# Designing a Nanobody Against a Bacterial GIY-YIG Nuclease Family Protein

The target is a GIY-YIG nuclease family protein from Bacteria.

Target sequence: MSALTFGKRNRYRFMSGGTLEQWKPAGGGAIYAVTYKADAVSRPKNHTVVFFGETPDLSLQAESIRRELQKWWNENGGSNGDLFLHVHEMPGSSQFERISVQKQLISEYDPHGNN

Starting nanobody, numbered sequentially from its first residue: QVQLQESGGGLVQAGGSLTLSCAVSGLSLSIRARGWFRQAPGKEREFVAAINVFDGSTYYTDSVKGRFTISRDNAKNTVFLQMNSLKPEDTAVYYCAAAKLADPDYYYKADFYDYWGQGTQVTVSS

Here is the predicted structure of the unmutated complex.
């Protein structure tokens, strides 16, 4: 399983979940990052983040995550299979703790999907 | 951007019923609570009902308890307000609202909500 690190002030390790379509969530609180590859030929390991989310339970929100992000991406000119899901698990976290991390990451990366 | 749109308002006789709907467009993944407010002419916007999007728990202002029911269709990302036994005092513009936090101590406060619809008029005649 590959990992990406997001964050400048505090750094957070995100584990790869594969493509949005094939991703299989575990339960529990988490921050998730949705990415695509802007230059898959020349820079195949580089990801561009389009959305940071937080959830008290990934498994409860997984169907909505897939459906809404894929629809949004397609409406913005994207294709099926473009999006990747990455997870930073935060078991036992409060809503406040997860939103604090999410806000930092959104402010630092300004992802198009969080507009 | 998240946008909310109400529908279902109209004119109804006292004792009648209406169902309001609130649809969400855009990415709604950060929404944790959905609510309804209303505003009669010359009055402040007042809380009516709220629902937690994960556990489905509901909260109502006292004047509507037993008459109004808030519910949510998760598959369509739509929130409803079923209004029964309507009274002339229920006449108002009804607004749906959504919040990025879920905290029942704050559902009654308009400042708690991050997104608002444009409103739908409900008129209850005597």
């Amino acid at each position: 399983m590959s990992a990406l690190t997001f964050g400048k002030r505090n750094r957070y390790r995100f584990m790869s979940g594969g493509t949005l379509e094939q991703w299989k969530p575990a339960g529990g609180g988490a921050i998730y990052a949705v990415t695509y590859k802007a230059d898959a030929v020349s820079r195949p390991k580089n990801h561009t983040v389009v959305f940071f989310g937080e959830t008290p339970d990934l498994s409860l929100q997984a169907e909505s995550i897939r459906r809404e992000l894929q629809k949004w991406w397609n409406e913005n000119g994207g294709s099926n299979g473009d999006l990747f899901l990455h997870v930073h698990e935060m078991p036992g976290s409060s809503q406040f703790e997860r939103i604090s991390v999410q806000k930092q990451l959104i402010s630092e990366y300004d992802p198009h999907g969080n507009n | 951007q998240v946008q909310l749109q109400e529908s279902g308002g109209g004119l109804v006789q006292a004792g009648g019923s209406l169902t309001l709907s609130c649809a969400v467009s855009g990415l709604s993944l950060s929404i944790r609570a959905r609510g309804w407010f209303r505003q009669a002419p010359g009055k402040e916007r007042e809380f009516v009902a709220a629902i937690n999007v994960f556990d489905g728990s509901t909260y109502y202002t006292d004047s509507v308890k037993g008459r109004f029911t808030i519910s949510r269709d998760n598959a369509k990302n739509t929130v409803f307000l079923q209004m029964n036994s309507l009274k002339p005092e229920d006449t108002a513009v009804y607004y749906c609202a959504a919040a990025k936090l879920a905290d029942p101590d704050y559902y009654y406060k308009a400042d708690f909500y991050d997104y608002w619809g444009q409103g739908t008029q409900v008129t209850v005649s005597s």

Nobody has measured binding here: the structures, and the rankings drawn from them, all come from a structure prediction model.

## 1. p.Ser30Glu with p.Phe54Ile

The first design changes two binder loops, with p.Ser30Glu in CDR1 and p.Phe54Ile in CDR2. It ranks better than the starting nanobody and becomes the parent, the design that later ones build on. In the start, Ser30 has no steady partner on the target, while Phe54 packs against the target's Pro56 and Gln61. Glu30 comes only loosely near the target's Gln102 and Asn114. Ile54 keeps both of the old neighbors and adds the target's Leu60, and the backbone of the binder's Asn74 gains a hydrogen bond to the target's Arg67. A plausible reason is that a compact greasy side chain suits the Pro56 and Leu60 surface, but the two substitutions arrive together and the credit cannot be divided.

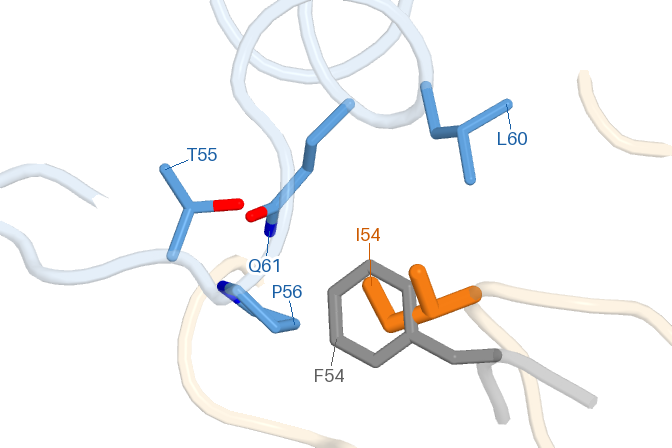
The binder's p.Phe54Ile beside the target's Pro56, Leu60 and Gln61, with the old side chain in gray, the new one in orange and target residues in blue. These views use one predicted model apiece and draw its polar contacts as dashes; the text goes by what most predictions agree on, which may be fewer bonds.

## 2. p.Leu29Trp with p.Ile54Phe

This design enlarges a CDR1 residue with p.Leu29Trp and restores the original CDR2 residue with p.Ile54Phe. It ranks far worse, so the parent is unchanged. In the parent, Leu29 sits among the target's Phe51, Ser64, Ile65, Glu68 and Leu69, and its backbone hydrogen-bonds to Gln61. With both changes in place, the model no longer settles on a trustworthy placement of the binder, so there are no new contacts to read. Tryptophan is much bulkier than leucine and may not fit the space that Leu29 fills. Phe54 was tolerated in the starting nanobody, which makes Trp29 the likelier problem without proving it.

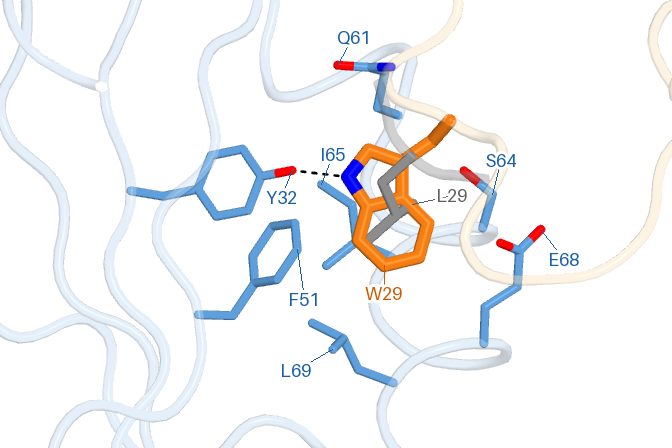
The binder's p.Leu29Trp near the target's Phe51, Ile65, Glu68 and Leu69.

## 3. p.Leu29His with p.Arg32Trp

Both substitutions here fall in CDR1: p.Leu29His and p.Arg32Trp. The design ranks far worse, and the parent stands. Leu29 again gives up its place among Phe51, Ile65 and Leu69 of the target. Arg32 matters in a different way, since its side chain forms a salt bridge (a pairing of opposite charges) with the target's Glu54 and also hydrogen-bonds to that residue's backbone. The prediction for the variant is too uncertain to show what replaces these contacts. Tryptophan carries no charge to offer Glu54, which probably hurts, but the loss of Leu29 could be just as costly.

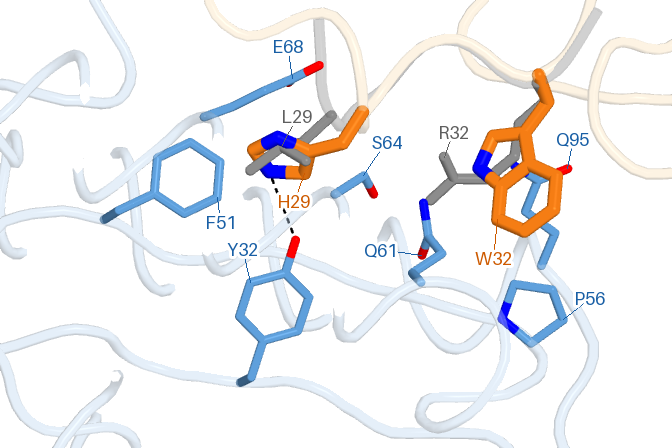
The binder's p.Leu29His and p.Arg32Trp, with the target's Phe51, Ser64, Glu68 and Gln95 among the residues drawn.

## 4. p.Ser28Asn with p.Leu29Ser

Two neighbors in CDR1 change together, through p.Ser28Asn and p.Leu29Ser. The result ranks far worse than the parent, which is kept. Ser28 holds the target's Glu68 twice in the parent, by one hydrogen bond from its backbone and another from its side chain. Beside it, Leu29 fills the greasy patch around Phe51, Ile65 and Leu69. Once more the model finds no reliable placement. Serine at position 29 is small and polar, so it likely leaves that patch poorly filled. How much Asn28 adds to the damage cannot be told from this pair.

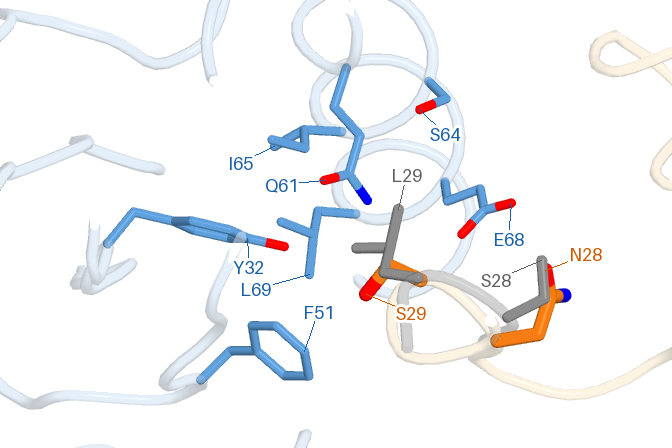
The binder's p.Ser28Asn and p.Leu29Ser near the target's Phe51, Ile65, Glu68 and Leu69.

## 5. p.Arg32Lys

A single CDR1 substitution, p.Arg32Lys, swaps one positively charged residue for another. This design ranks better and becomes the new parent. Lys32 keeps everything Arg32 had: the salt bridge with the target's Glu54 and the hydrogen bond to its backbone. Elsewhere, the binder's Asn77 moves its hydrogen bond from the target's Glu68 to Arg67, and the backbone of Ala102, in CDR3, gains one to Gln95. The preserved charge explains why the change is tolerated. Why lysine should come out ahead of arginine is less clear, though the added Ala102 bond may contribute.

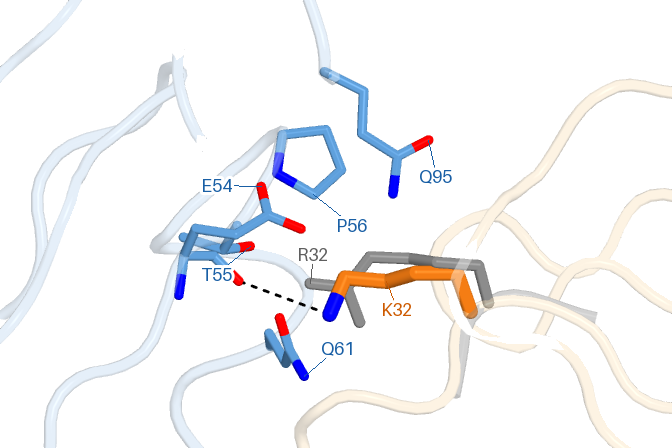
The binder's p.Arg32Lys facing the target's Glu54, with Pro56, Gln61 and Gln95 nearby.

## 6. p.Arg34Asp with p.Leu101Tyr

The next design pairs p.Arg34Asp, at the end of CDR1, with p.Leu101Tyr in CDR3. It ranks worse, and neither substitution is carried forward. Position 34 has no steady contact with the target before or after. At position 101, leucine packs on the target's Gln95, and tyrosine does the same while also reaching Ile99. Asn77 loses its hydrogen bond to Arg67. The larger contact at 101 therefore does not bring a better rank. Reversing the charge at 34 may disturb the nanobody itself, but the contacts cannot confirm this.

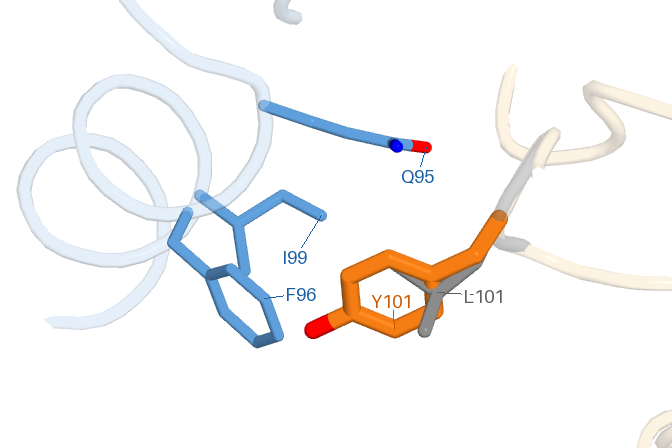
The binder's p.Leu101Tyr beside the target's Gln95, Phe96 and Ile99.

## 7. p.Ser28Thr with p.Glu30Asn

CDR1 changes at two places, p.Ser28Thr and p.Glu30Asn. The design ranks worse than the parent, which remains in use. Yet the local contacts survive: Thr28 makes both of serine's hydrogen bonds to the target's Glu68, and Asn30 keeps the bond that Glu30 makes to Gln102. The only listed shift is at Asn77, which trades Arg67 for Glu68. Threonine shares serine's hydroxyl group, which fits its keeping the side-chain bond. Nothing in the contacts accounts clearly for the lower rank, and the pair leaves open which substitution is responsible.

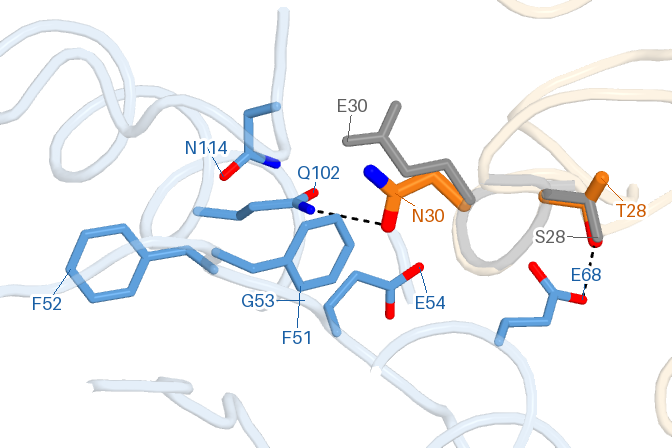
The binder's p.Ser28Thr and p.Glu30Asn, with the target's Glu68, Gln102 and Asn114 among the residues drawn.

## 8. p.Gly26Tyr with p.Lys32Thr

Here p.Gly26Tyr adds a large aromatic side chain at the start of CDR1, while p.Lys32Thr shortens the residue facing Glu54. This design ranks worse, so the parent is retained. Gly26 only grazes the target's Glu68, whereas Tyr26 packs on Trp72, a real gain in contact. Against that, Thr32 loses both links to Glu54 and merely brushes Gln95. The backbone bond from Leu29 to Gln61 disappears, as does the one from Asn77 to Arg67. Threonine has no positive charge to pair with Glu54, and the new aromatic contact apparently does not make up for it.

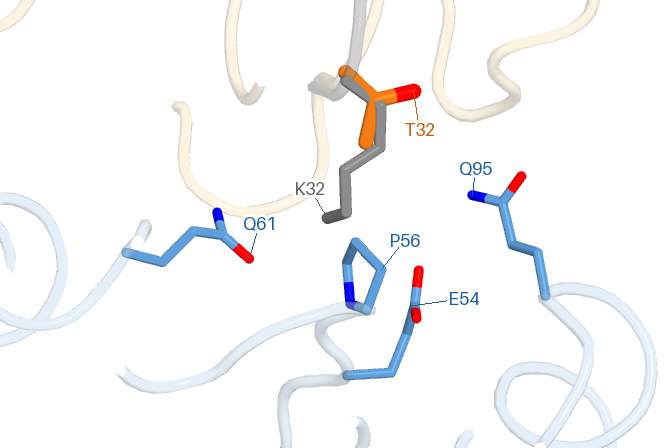
The binder's p.Lys32Thr near the target's Glu54, Pro56, Gln61 and Gln95.

## 9. p.Ser28Gly with p.Leu29Asp

Positions 28 and 29 change together again, this time as p.Ser28Gly and p.Leu29Asp. The design ranks far worse and the parent holds its place. Glycine has no side chain with which to keep serine's second hydrogen bond to the target's Glu68. Aspartate replaces a leucine that packs among Phe51, Ile65 and Leu69 and whose backbone bonds to Gln61 and Glu68. The model gives no dependable placement for the result. A negative charge is a poor match for a greasy patch with Glu68 at its edge, which is a likely reason, though Gly28 may share the blame.

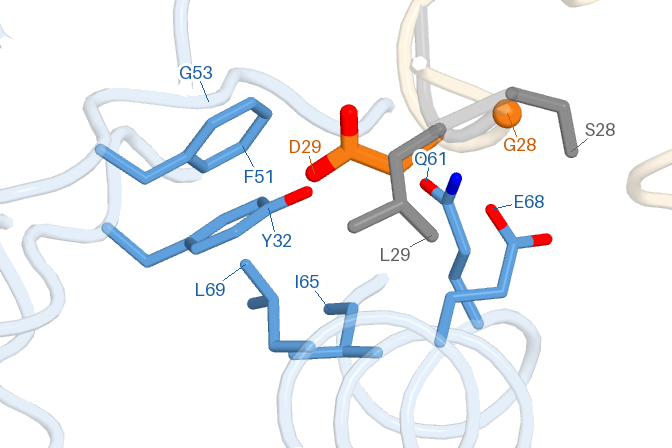
The binder's p.Ser28Gly and p.Leu29Asp laid onto the earlier design's pose, near the target's Phe51, Ile65, Glu68 and Leu69.

## 10. p.Ala102Tyr

One CDR3 substitution, p.Ala102Tyr, puts a large aromatic side chain where a very small one was. It ranks worse, and alanine stays in the parent. The backbone of residue 102 bonds to the target's Gln95 in both versions, so the tyrosine side chain adds no listed contact of its own. Asn77 switches from Arg67 to Glu68. The contacts do not explain the drop; the extra bulk may simply be unwelcome here.

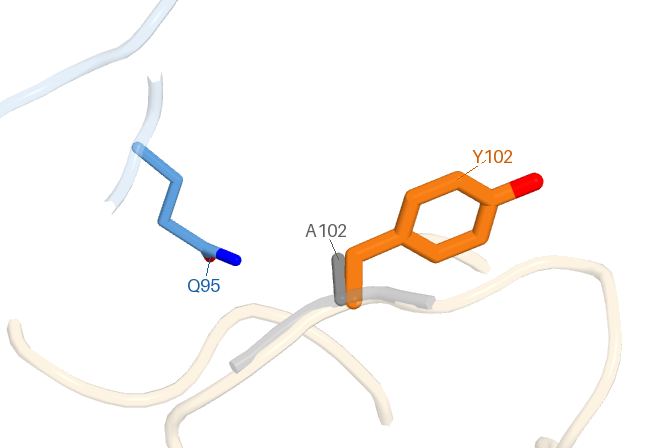
The binder's p.Ala102Tyr beside the target's Gln95.

## 11. p.Ser28Ile

This design tests position 28 alone, with p.Ser28Ile in CDR1. It ranks far worse, leaving the parent as it was. Ser28 makes two hydrogen bonds to the target's Glu68; Ile28 loses both and only packs against that residue. Asn77 gains a hydrogen bond to Glu68, but this does not rescue the rank. Isoleucine's side chain cannot hydrogen-bond, so a greasy surface probably now faces a charged residue that has lost its polar partner.

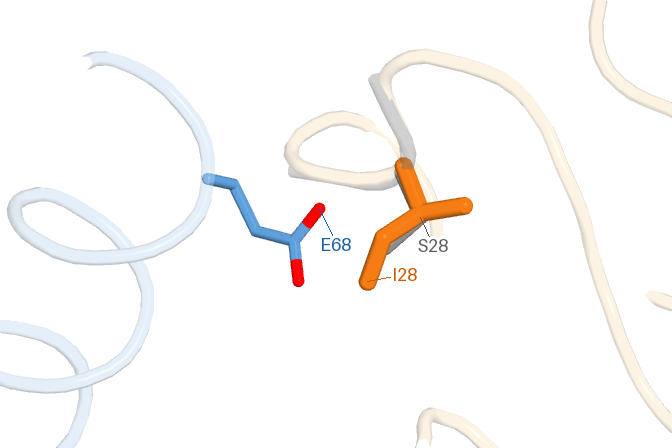
The binder's p.Ser28Ile facing the target's Glu68.

## 12. p.Ile54Leu

In CDR2, p.Ile54Leu exchanges two greasy side chains of the same size. The design ranks worse, and isoleucine is kept. Ile54 packs on the target's Pro56, Leu60 and Gln61, while Leu54 holds only Pro56 and Gln61. Asn77 again trades Arg67 for Glu68. Since size and greasiness barely change, the difference in shape is the likely cause, with the lost Leu60 contact as its visible sign.

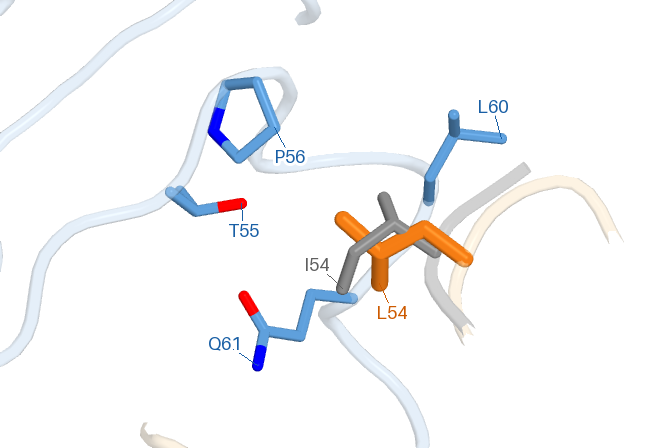
The binder's p.Ile54Leu near the target's Pro56, Leu60 and Gln61.

## 13. p.Ser28Asp

Position 28 is tested alone once more, now with p.Ser28Asp. This design ranks far worse, and serine remains in the parent. Both hydrogen bonds to the target's Glu68 are gone, and Asp28 instead places a negative charge close to that negatively charged residue. Asn77 also loses its bond to Arg67. Repulsion between like charges is the natural inference.

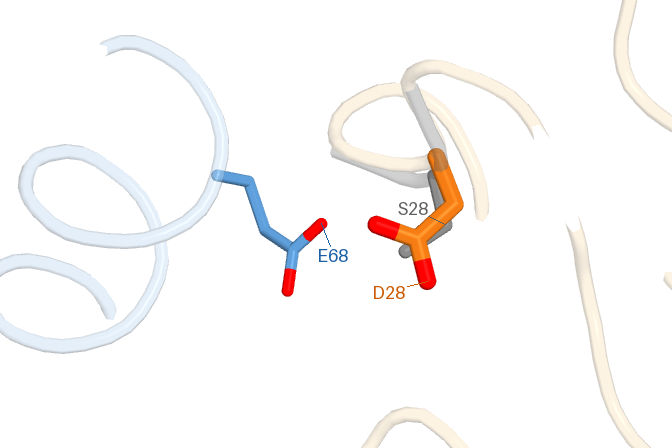
The binder's p.Ser28Asp close to the target's Glu68.

## 14. p.Leu27Thr with p.Glu30Gln

Two more CDR1 positions change, through p.Leu27Thr and p.Glu30Gln. The design ranks worse than the parent, which is unchanged. Leu27 packs across the target's Phe51, Glu68, Leu69, Trp72 and Gly113, but Thr27 only skims Glu68. Gln30 loses the hydrogen bond that Glu30 makes to Gln102, and Asn77 loses its bond to Arg67. Threonine is smaller and more polar than leucine, so it probably covers this greasy surface less well, although the change at 30 may also count.

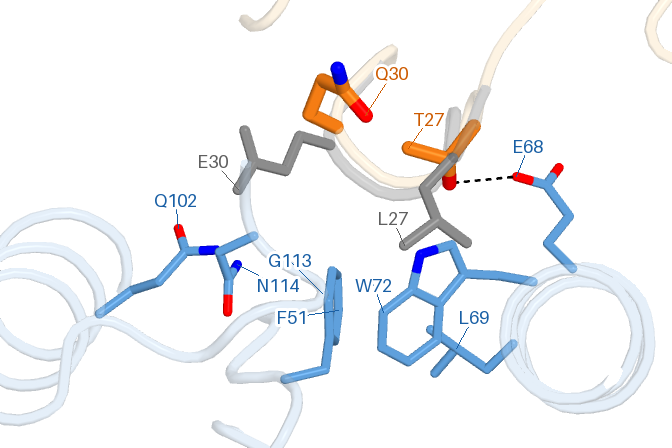
The binder's p.Leu27Thr and p.Glu30Gln, with the target's Phe51, Leu69, Trp72 and Gln102 among the residues drawn.

## 15. p.Asp55Glu with p.Lys100Ser

The last design combines p.Asp55Glu in CDR2 with p.Lys100Ser in CDR3. It ranks better and replaces the parent. Glu55 keeps the negative charge of Asp55 and, like it, only skirts the target's Leu60. At position 100 the hydrogen bond to Gln95 comes from the backbone, and it survives the change of side chain. Leu101 loses its packing on Gln95. The listed contacts thus offer no reason for the improvement, and the two substitutions cannot be judged separately.

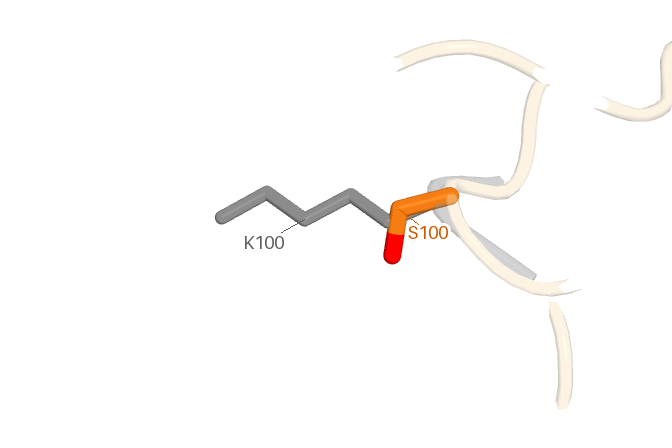
The binder's p.Lys100Ser, with no target residue close enough to be drawn.

## The final design

The design from section 15 is the overall best and ranks far better than the start. It carries p.Ser30Glu, p.Arg32Lys, p.Phe54Ile, p.Asp55Glu and p.Lys100Ser.

Final sequence: QVQLQESGGGLVQAGGSLTLSCAVSGLSLEIKARGWFRQAPGKEREFVAAINVIEGSTYYTDSVKGRFTISRDNAKNTVFLQMNSLKPEDTAVYYCAAASLADPDYYYKADFYDYWGQGTQVTVSS

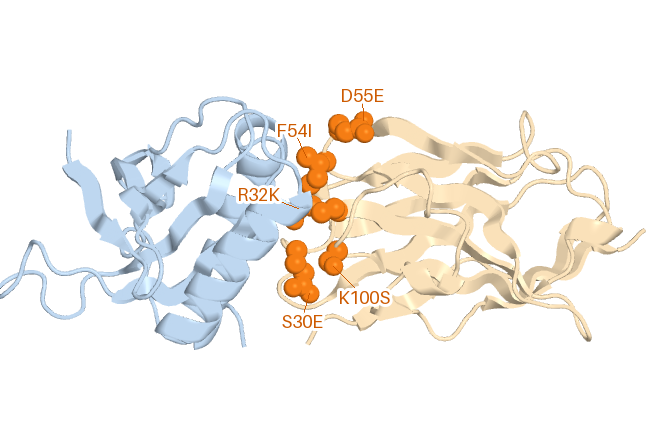
The whole final complex, with the target in pale blue, the binder in pale orange and the side chains that differ from the start as orange spheres.

## What this target wants from a binder

The predictions favor a CDR1 that combines greasy packing with precise polar contacts. Position 29 should stay leucine, set among the target's Phe51, Ile65 and Leu69. Tryptophan, histidine, serine and aspartate all fare far worse there, though each comes with a second substitution. Leucine at 27 also looks valuable, on the strength of one paired test.

Position 28 calls for a small side chain that can hydrogen-bond to the target's Glu68. Isoleucine and aspartate each fail badly on their own, so avoid both grease and negative charge. Threonine keeps the bonds, but its paired design still ranks worse.

Position 32 needs a positive charge for the target's Glu54. Lysine is favored over arginine in a direct comparison, and the uncharged replacements sit in designs that rank lower. At position 30, glutamate is present in every improved design, but its own share is never isolated.

In CDR2, isoleucine at 54 suits the target's Pro56 and Leu60 better than leucine does. In CDR3, keep residue 102 small, and let the backbones of 100 and 102 hold Gln95. Finally, extra contact is no guarantee: the tyrosines tried at 26 and 101 both touch more of the target, in designs that rank worse.